Side-chain recognition in a nanobody against a FeoA-like protein

The target was the ferrous iron transporter FeoA-like domain-containing protein from Gammaproteobacteria.

Target sequence: MLIIIIIIIVMTQLPHHTHHRLSEGQAGETYQITALNGDLPCKLHLVNLGFHTDSFIKLILKRHQQWVVSVDGSRFAIGQDIAQQIEVKSAI

Starting nanobody, numbered sequentially along the chain: QVQLQESGGGLVQAGGSLRLSCTTSGFTSDTYSISWFRQAPGEEREFVGAISWSGGLIDYADSVEGRFTISRDNAKNTFYLQMNSLKTEDTAVYYCARWDLGDIISNNPRAYHVWGQGTQVTVSS

Predicted starting complex, target first:
């Protein structure tokens, strides 16, 4: 009983590595891409534009179903479908 | 084969307005975006603004936001750039470009594979 309680407490207090979708990000923040979840043609296009695993992506602003980001010095406006397909974590 | 044609360029006085058109032709999907770029002599091509086919994505360069408006007429396969409050710094050859990934717009000219021939806009003081 006590050991189980200690394990649960320790697990809930470990640093939480939050992987989330870019669509859920905060404007002004920089993230690191951890995965692309779309179909292969879309993923290949995104990789060619600099959207690959370990790339940094700055979420510049969010407005009605539009995410404006910066990747490798280029600015992009992307829709919800693409923003949901990009998994990220906090930079650092 | 997709082709783009710009029209509507010309000479206009500072503070004036001008409307550019970009007409697409050939068989095309409905999942593309059109971007406007401009290039002054001796300078690199500069992003002006872009719109997706659906109209759900629109973006503008900071230098033109509030003065330029992009719109579309899907029935005519035509996209417009309405330029208001023109400045001498807006003098350039204006190009439209097409990209076949409709849920994303880029300010990087390397993303675009189909370009028009360009139309000259000259703003006099």
């Amino acid at each position: 009983m006590l050991i189980i309680i200690i394990i649960i407490i320790v697990m809930t207090q470990l640093p939480h590595h939050t992987h989330h979708r870019l669509s859920e990000g905060q404007a002004g923040e920089t993230y690191q891409i951890t995965a692309l979840n779309g179909d292969l043609p879309c993923k290949l296009h995104l990789v060619n534009l600099g959207f690959h695993t370990d790339s940094f992506i700055k979420l510049i602003l969010k407005r009605h179903q539009q995410w404006v980001v910066s990747v490798d010095g280029s600015r992009f406006a992307i829709g919800q479908d693409i923003a949901q397909q990009i998994e990220v974590k906090s930079a650092i | 084969q997709v082709q783009l044609q710009e029209s509507g360029g010309g000479l206009v006085q500072a503070g004036g307005s001008l409307r550019l058109s970009c007409t697409t032709s050939g068989f095309t999907s409905d999942t593309y975006s059109i971007s406007w770029f401009r290039q002054a002599p001796g300078e690199e091509r500069e992003f002006v603004g872009a719109i997706s086919w659906s109209g759900g994505l629109i973006d503008y360069a900071d230098s033109v936001e509030g003065r330029f408006t992009i719109s579309r007429d899907n029935a005519k396969n035509t996209f417009y750039l309405q330029m208001n409050s023109l400045k001498t710094e807006d003098t350039a050859v204006y190009y439209c470009a097409r990209w076949d990934l409709g849920d994303i717009i880029s300010n990087n000219p390397r993303a675009y594979h189909v370009w028009g021939q360009g139309t000259q806009v000259t703003v006099s003081s």

All structures and changes in binding described here were computed, not measured.

The first candidate, L57T/D103Y/N107Q, was predicted to render the binder less potent at binding the target. In the starting design, L57 of CDR2 rested against target Q66, I78 and G79, while D103 and N107 of CDR3 made main-chain hydrogen bonds with target G79 and R75, respectively. The variant could not be placed reliably on the target, so no single mutation could be blamed. The starting design remained the incumbent.

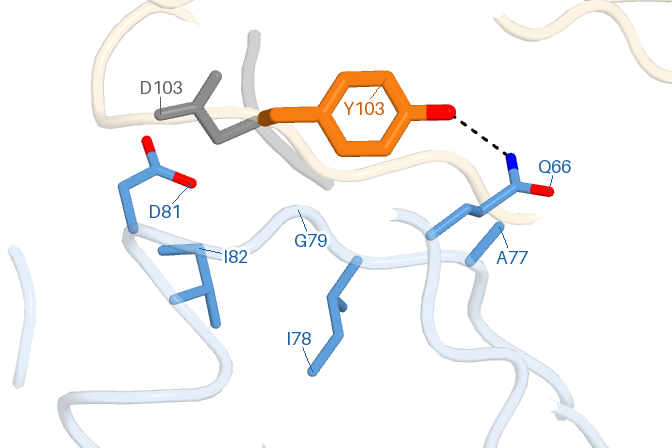
D103Y is shown near target I78, G79 and D81, with the old side chain gray, the new one orange and the target's residues blue. Dashes in these pictures mark polar contacts in a single prediction; a bond that most other predictions lack is treated as absent in the text.

The thing to know about L57F/I104S/S106W was that it greatly weakened the predicted interaction. Binder I104 had lain against the nonpolar target residues F76, I78 and I82, and binder S106 against F76. Serine at 104 would offer that surface little, and tryptophan at 106 might crowd it, but without a dependable model of the complex these remained conjectures.

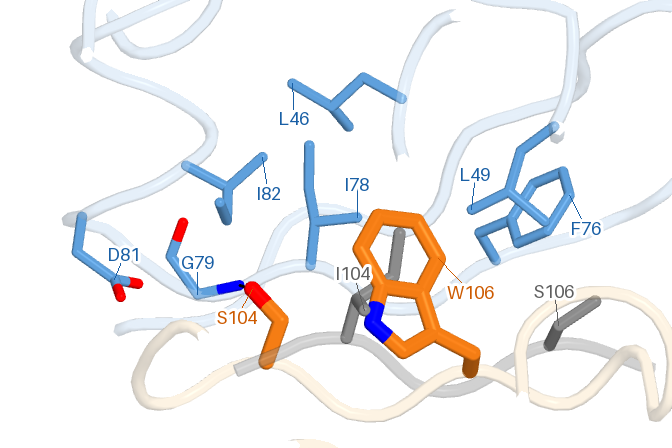
I104S and S106W are shown with target F76, I78 and I82.

When S106N was introduced alone, the modelled complex was weaker. The serine had touched target F76, whereas the asparagine variant gave no trustworthy binding geometry. The position may have had little room for a larger side chain, and serine was kept.

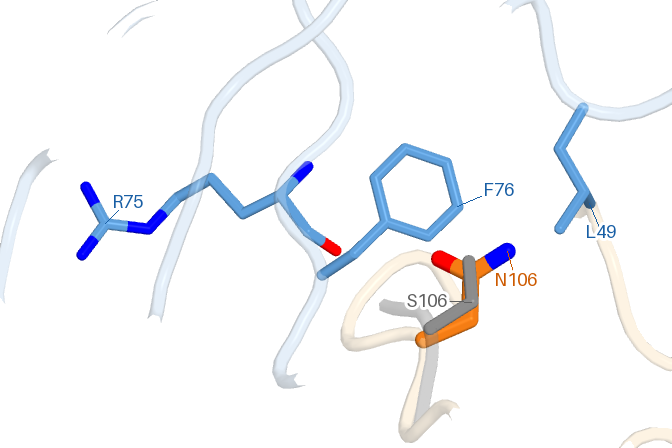
S106N is shown with target L49, R75 and F76.

Carrying T31N/L101F/I104W, the binder was predicted to bind better than the incumbent, and replaced it. Binder L101 had met only target H45, but F101 also reached P41 and C42 on the same helix. Binder W104 retained the isoleucine's contacts with target F76, I78 and I82 and added L46, L49 and F51. Binder W99 moved from target L49 to L46, and residue 31, in CDR1, made no lasting contact in either form. The aromatic rings probably helped by covering more nonpolar surface, although this candidate did not separate their contributions.

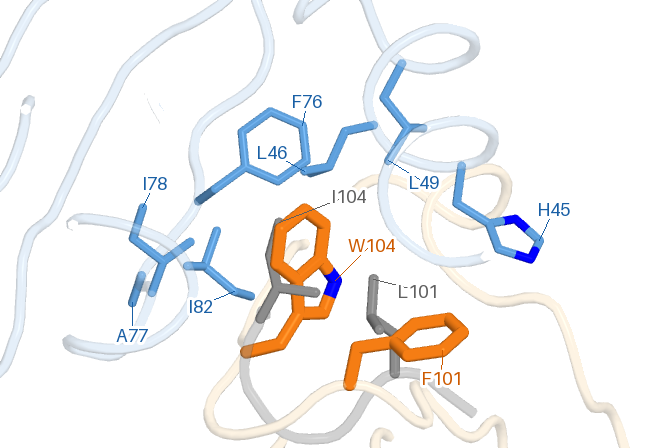
I104W and L101F are shown with target H45, L46, L49, F76 and I78.

I105S rendered the binder far more potent in the prediction and was carried forward. Both residues made the same main-chain hydrogen bond with target A77, so the direct contact did not explain the gain. Elsewhere, binder D59 gained salt bridges with target R63 and R75, and the backbone of binder I58 bonded to target Q66, while binder W104 lost target F51. Removing a bulky, branched side chain may have let CDR2 settle more closely against the target.

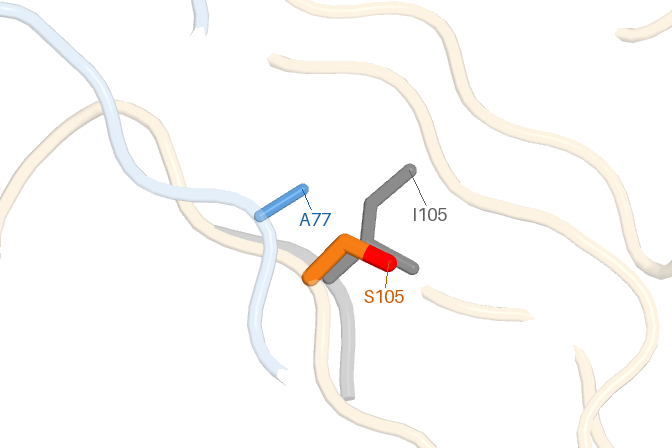
I105S is shown beside target A77.

The point about D103L/W104I/H113D was that it weakened the computed interaction. Binder L103 lost the main-chain bond to target G79 and only grazed A77 and I78. Binder I104 touched just those two target residues, where tryptophan had spanned L46, L49, F76, I78 and I82. Binder D113 gave up the histidine's contact with target H45. Any of these losses could have mattered, and the incumbent stood.

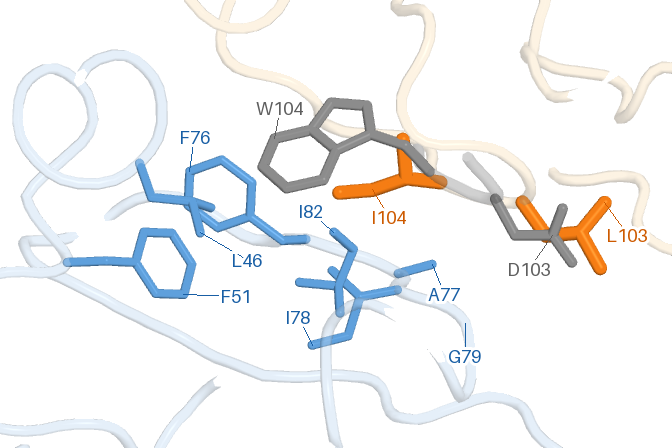
W104I and D103L are shown with target L46, F76, A77, I78 and G79.

When W99G/W104I was introduced, the predicted complex was weaker. Glycine removed the contacts of binder W99 with target H45, L46 and I82, although I104 still reached most of the nonpolar patch. Binder D103 also came close to target D81, pairing like charges. Removing two large rings together may have left the surface poorly filled, with repulsion adding to the cost.

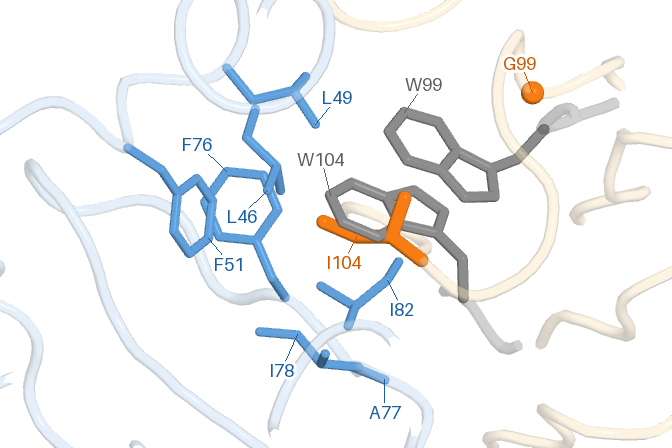
W104I and W99G are shown with target L46, L49, F76 and I82.

With the single reversion F101L, the binder was expected to bind far worse than the incumbent. Leucine still touched target P41 and H45 but no longer reached C42. Contacts of binder L57 with target Q66 and binder W99 with target I82 also disappeared. This candidate isolated the value of F101, whose broad, flat ring apparently fitted the helix in a way that a branched aliphatic group could not.

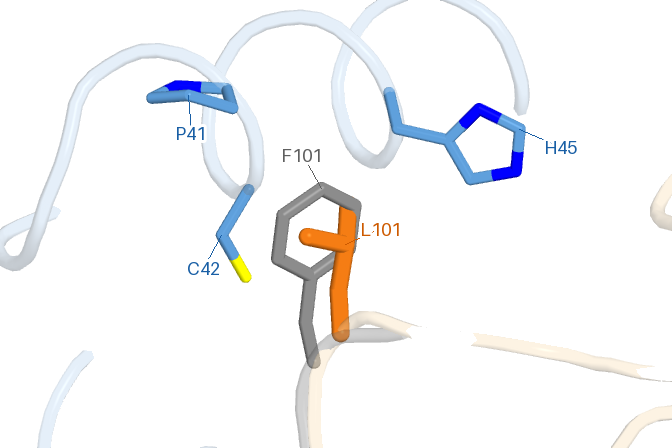
F101L is shown with target P41, C42 and H45.

D103I/W104I was predicted to leave the binder much less potent. Binder I103 leaned on target I78, and the main-chain bond to target G79 passed to binder G102. Residue 104 left target L46, L49, F76 and I82 to lie along Q66, A77 and I78, bonding to the backbone of A77. CDR2 lost contacts as well. The CDR3 loop seemed to have slipped along the target strand without replacing the tryptophan's packing.

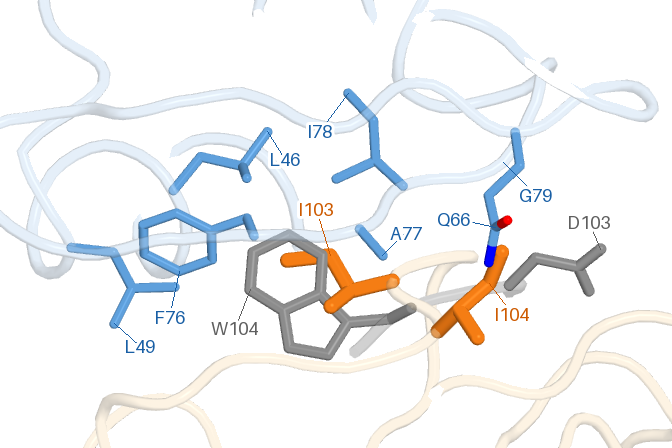
W104I and D103I are shown with target Q66, A77, I78 and G79.

What mattered about S105M/S106T was that it weakened the modelled interaction. Both positions kept their hydrogen bonds, and methionine added a contact with target A77. However, binder L57 exchanged target A77 for G79, binder W99 lost target I82, and binder F101 lost target C42. Extra bulk beside the strand may have displaced neighboring groups, and both serines were retained.

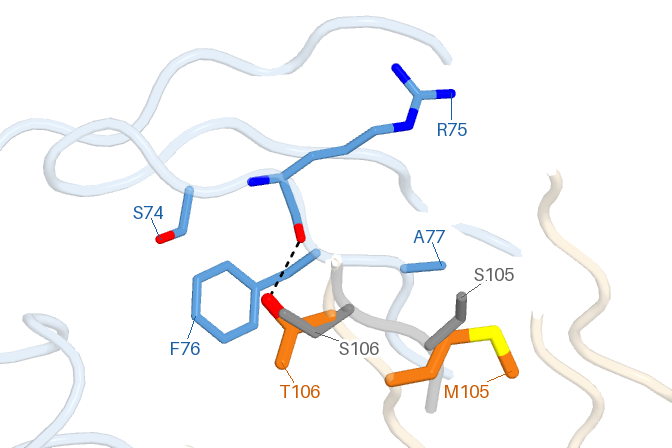
S105M and S106T are shown with target R75, F76 and A77.

When W99G/D103I was introduced, the predicted complex was tighter, and this candidate became the incumbent. The binder shifted on the target. G99 made no steady contact, and residue 103 traded its main-chain bond to target G79 for packing against L49, F76 and I78, a surface previously covered by binder W104. The tryptophan now lay against target A77 and bonded to its backbone, while binder S105 bonded to the backbone of target R75. Some CDR2 contacts were lost.

Isoleucine plausibly suited the nonpolar patch better than a charged aspartate could, and glycine may have made room for the shift. Each mutation had earlier appeared in a losing candidate alongside W104I, suggesting that their benefit depended on each other, on keeping W104, or on both.

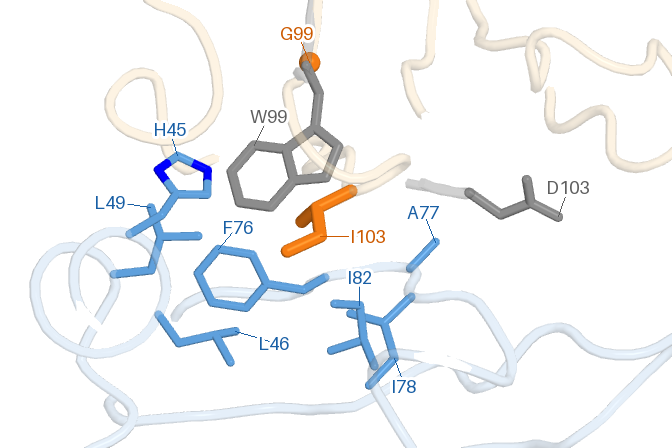
D103I and W99G are shown near target L49, F76 and I78, with the old binder laid onto the new pose.

Carrying I103P, the binder was computed to bind far worse than the incumbent. It shifted again, with proline touching target I82 and restoring the main-chain bond to G79. Several earlier CDR2 contacts returned, but residue 103 left target L49, F76 and I78, binder W104 lost target A77, and binder F101 lost target C42. Proline's compact ring and constrained backbone probably could not support the arrangement adopted with isoleucine.

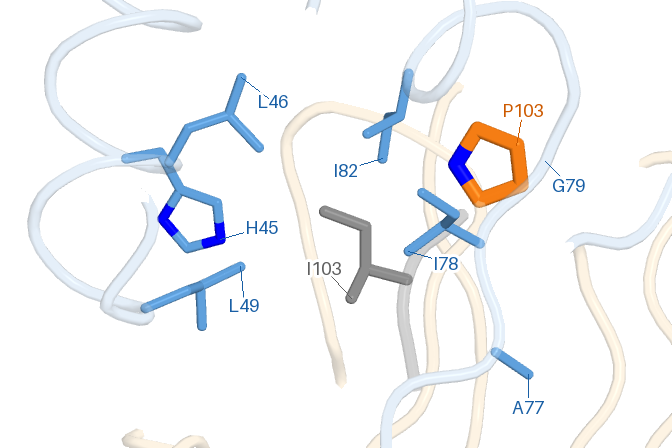
I103P is shown with target L49, I78, G79 and I82.

F101N/R110L rendered the binder far less potent by prediction. Binder N101 touched target C42 and I82 but abandoned P41 and H45, and binder I103 lost target F76. Residue 110 only brushed target H45, N48 and L49, whether arginine or leucine. The contacts pointed toward the missing ring, though the pair alone could not establish that.

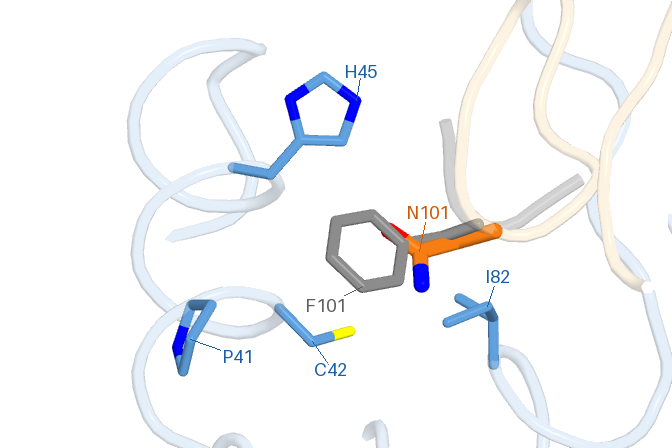
F101N is shown with target P41, C42, H45 and I82.

The thing to know about F101N alone was that it sharply weakened the predicted interaction. Of the phenylalanine's target partners, P41, C42 and H45, asparagine kept only C42. This mutation was therefore sufficient for a large loss without R110L. Since both leucine and asparagine fell well short, the site appeared to favor aromatic size and shape.

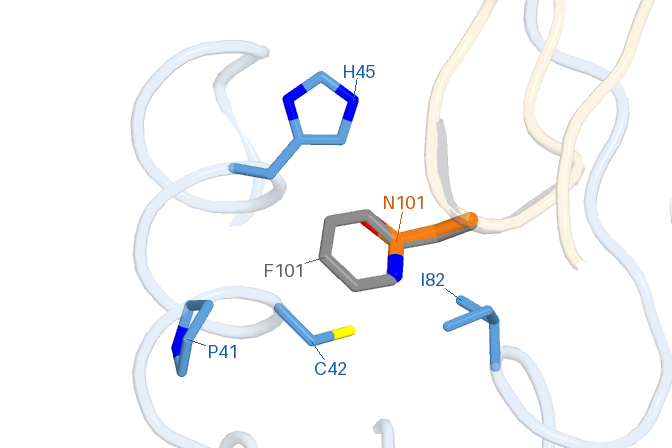
The single mutation F101N is shown beside target P41, C42 and H45.

When W104Y/S106G was introduced, the computed complex was much weaker. Tyrosine preserved the packing and main-chain bond at target A77 but did not reach Q66. Glycine removed the serine's light touch on target R75. Binder D59 also lost its salt bridge with target R63, and binder I103 lost target F76. The smaller ring, a more flexible loop, or both could have been responsible.

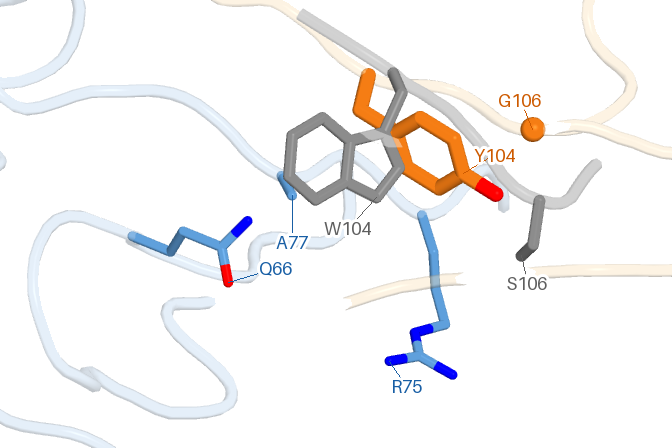
W104Y and S106G are shown with target Q66, R75 and A77.

Bearing W104I/S105I/A111K, the binder was predicted to bind far worse than the incumbent. Binder W104 had engaged target Q66 and A77, binder S105 had engaged target R75 and F76, and binder A111 had skimmed target H45 and L49. No reliable placement emerged, so the new contacts were unknown. The result agreed with earlier ones for isoleucine at 104 and 105, but the lysine might also have contributed.

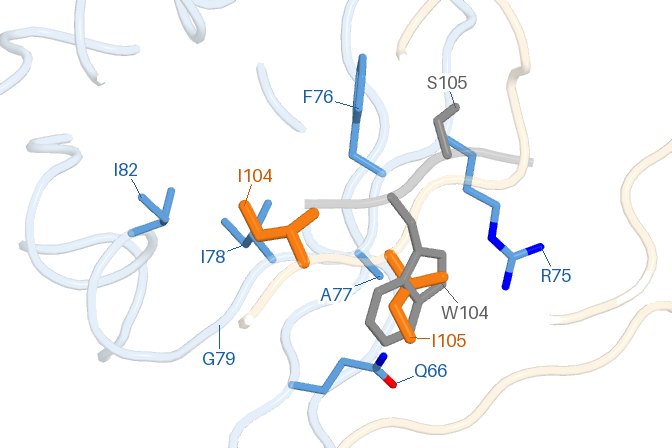
W104I and S105I are shown near target Q66, R75, F76 and A77, with the variant laid onto the earlier design's pose.

S105Q was predicted to make the binder far less potent. Serine had bonded to the backbone of target R75 and nestled against F76, whereas glutamine made a main-chain bond with target A77. Binder W104 lost its packing on that alanine, and binder I103 lost target L49 and I78. The longer side chain apparently changed the loop's alignment with the strand. Together with the isoleucine and methionine variants, this suggested that position 105 needed a small residue and that polarity alone was insufficient.

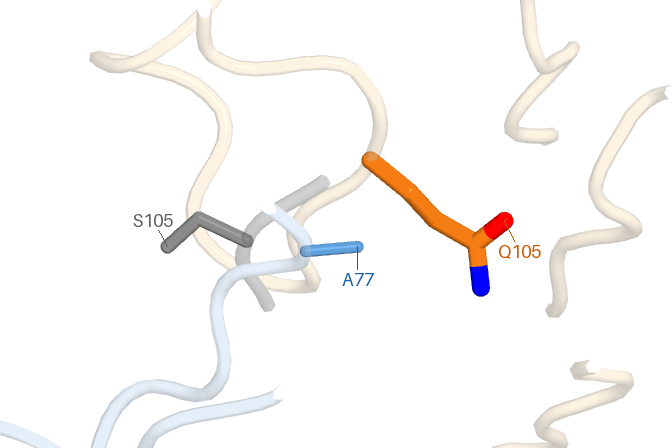
S105Q is shown beside target A77, with the old binder laid onto the new pose.

The best design overall carried T31N/W99G/L101F/D103I/I104W/I105S. It was predicted to bind far better than the starting nanobody, with a confidently modelled interface.

Final sequence: QVQLQESGGGLVQAGGSLRLSCTTSGFTSDNYSISWFRQAPGEEREFVGAISWSGGLIDYADSVEGRFTISRDNAKNTFYLQMNSLKTEDTAVYYCARGDFGIWSSNNPRAYHVWGQGTQVTVSS

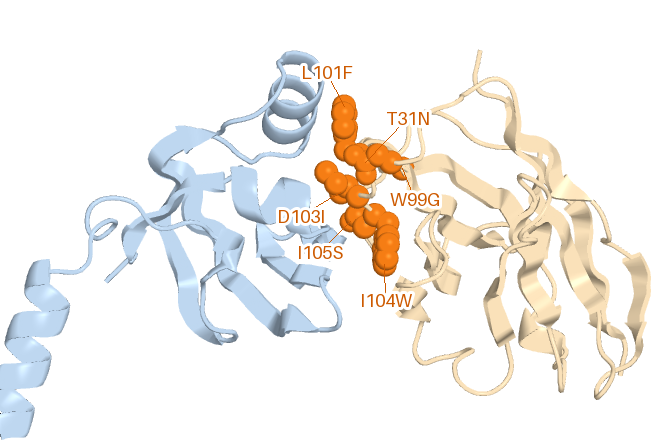
The whole final complex is shown with the target pale blue, the binder pale orange and the side chains that differ from the start as orange spheres.

Against this target, the predictions favored a CDR3 that covered nonpolar surface while hydrogen bonding along a strand. They preferred an aromatic F101 on target P41, C42 and H45, and a hydrophobic I103, accompanied by G99, on target L49, F76 and I78. Next came a large W104 across target Q66 and A77, and a small S105 beside target R75 and F76. Binder N107 added hydrogen bonds to the backbone of target G73 and R75, and binder N108 bonded to target S74. In CDR2, nonpolar L57 rested on target H64 and Q66, and acidic D59 paired with target R63. Nothing established a role for binder N31.

The predictions disfavored losing the ring at binder position 101, proline at 103, bulk at 105 and asparagine at 106. Every candidate that replaced W104 also fared worse, though each carried other mutations. Because the loop could shift along the target, these preferences were best read as a combination, with each side chain judged in the company of its neighbors.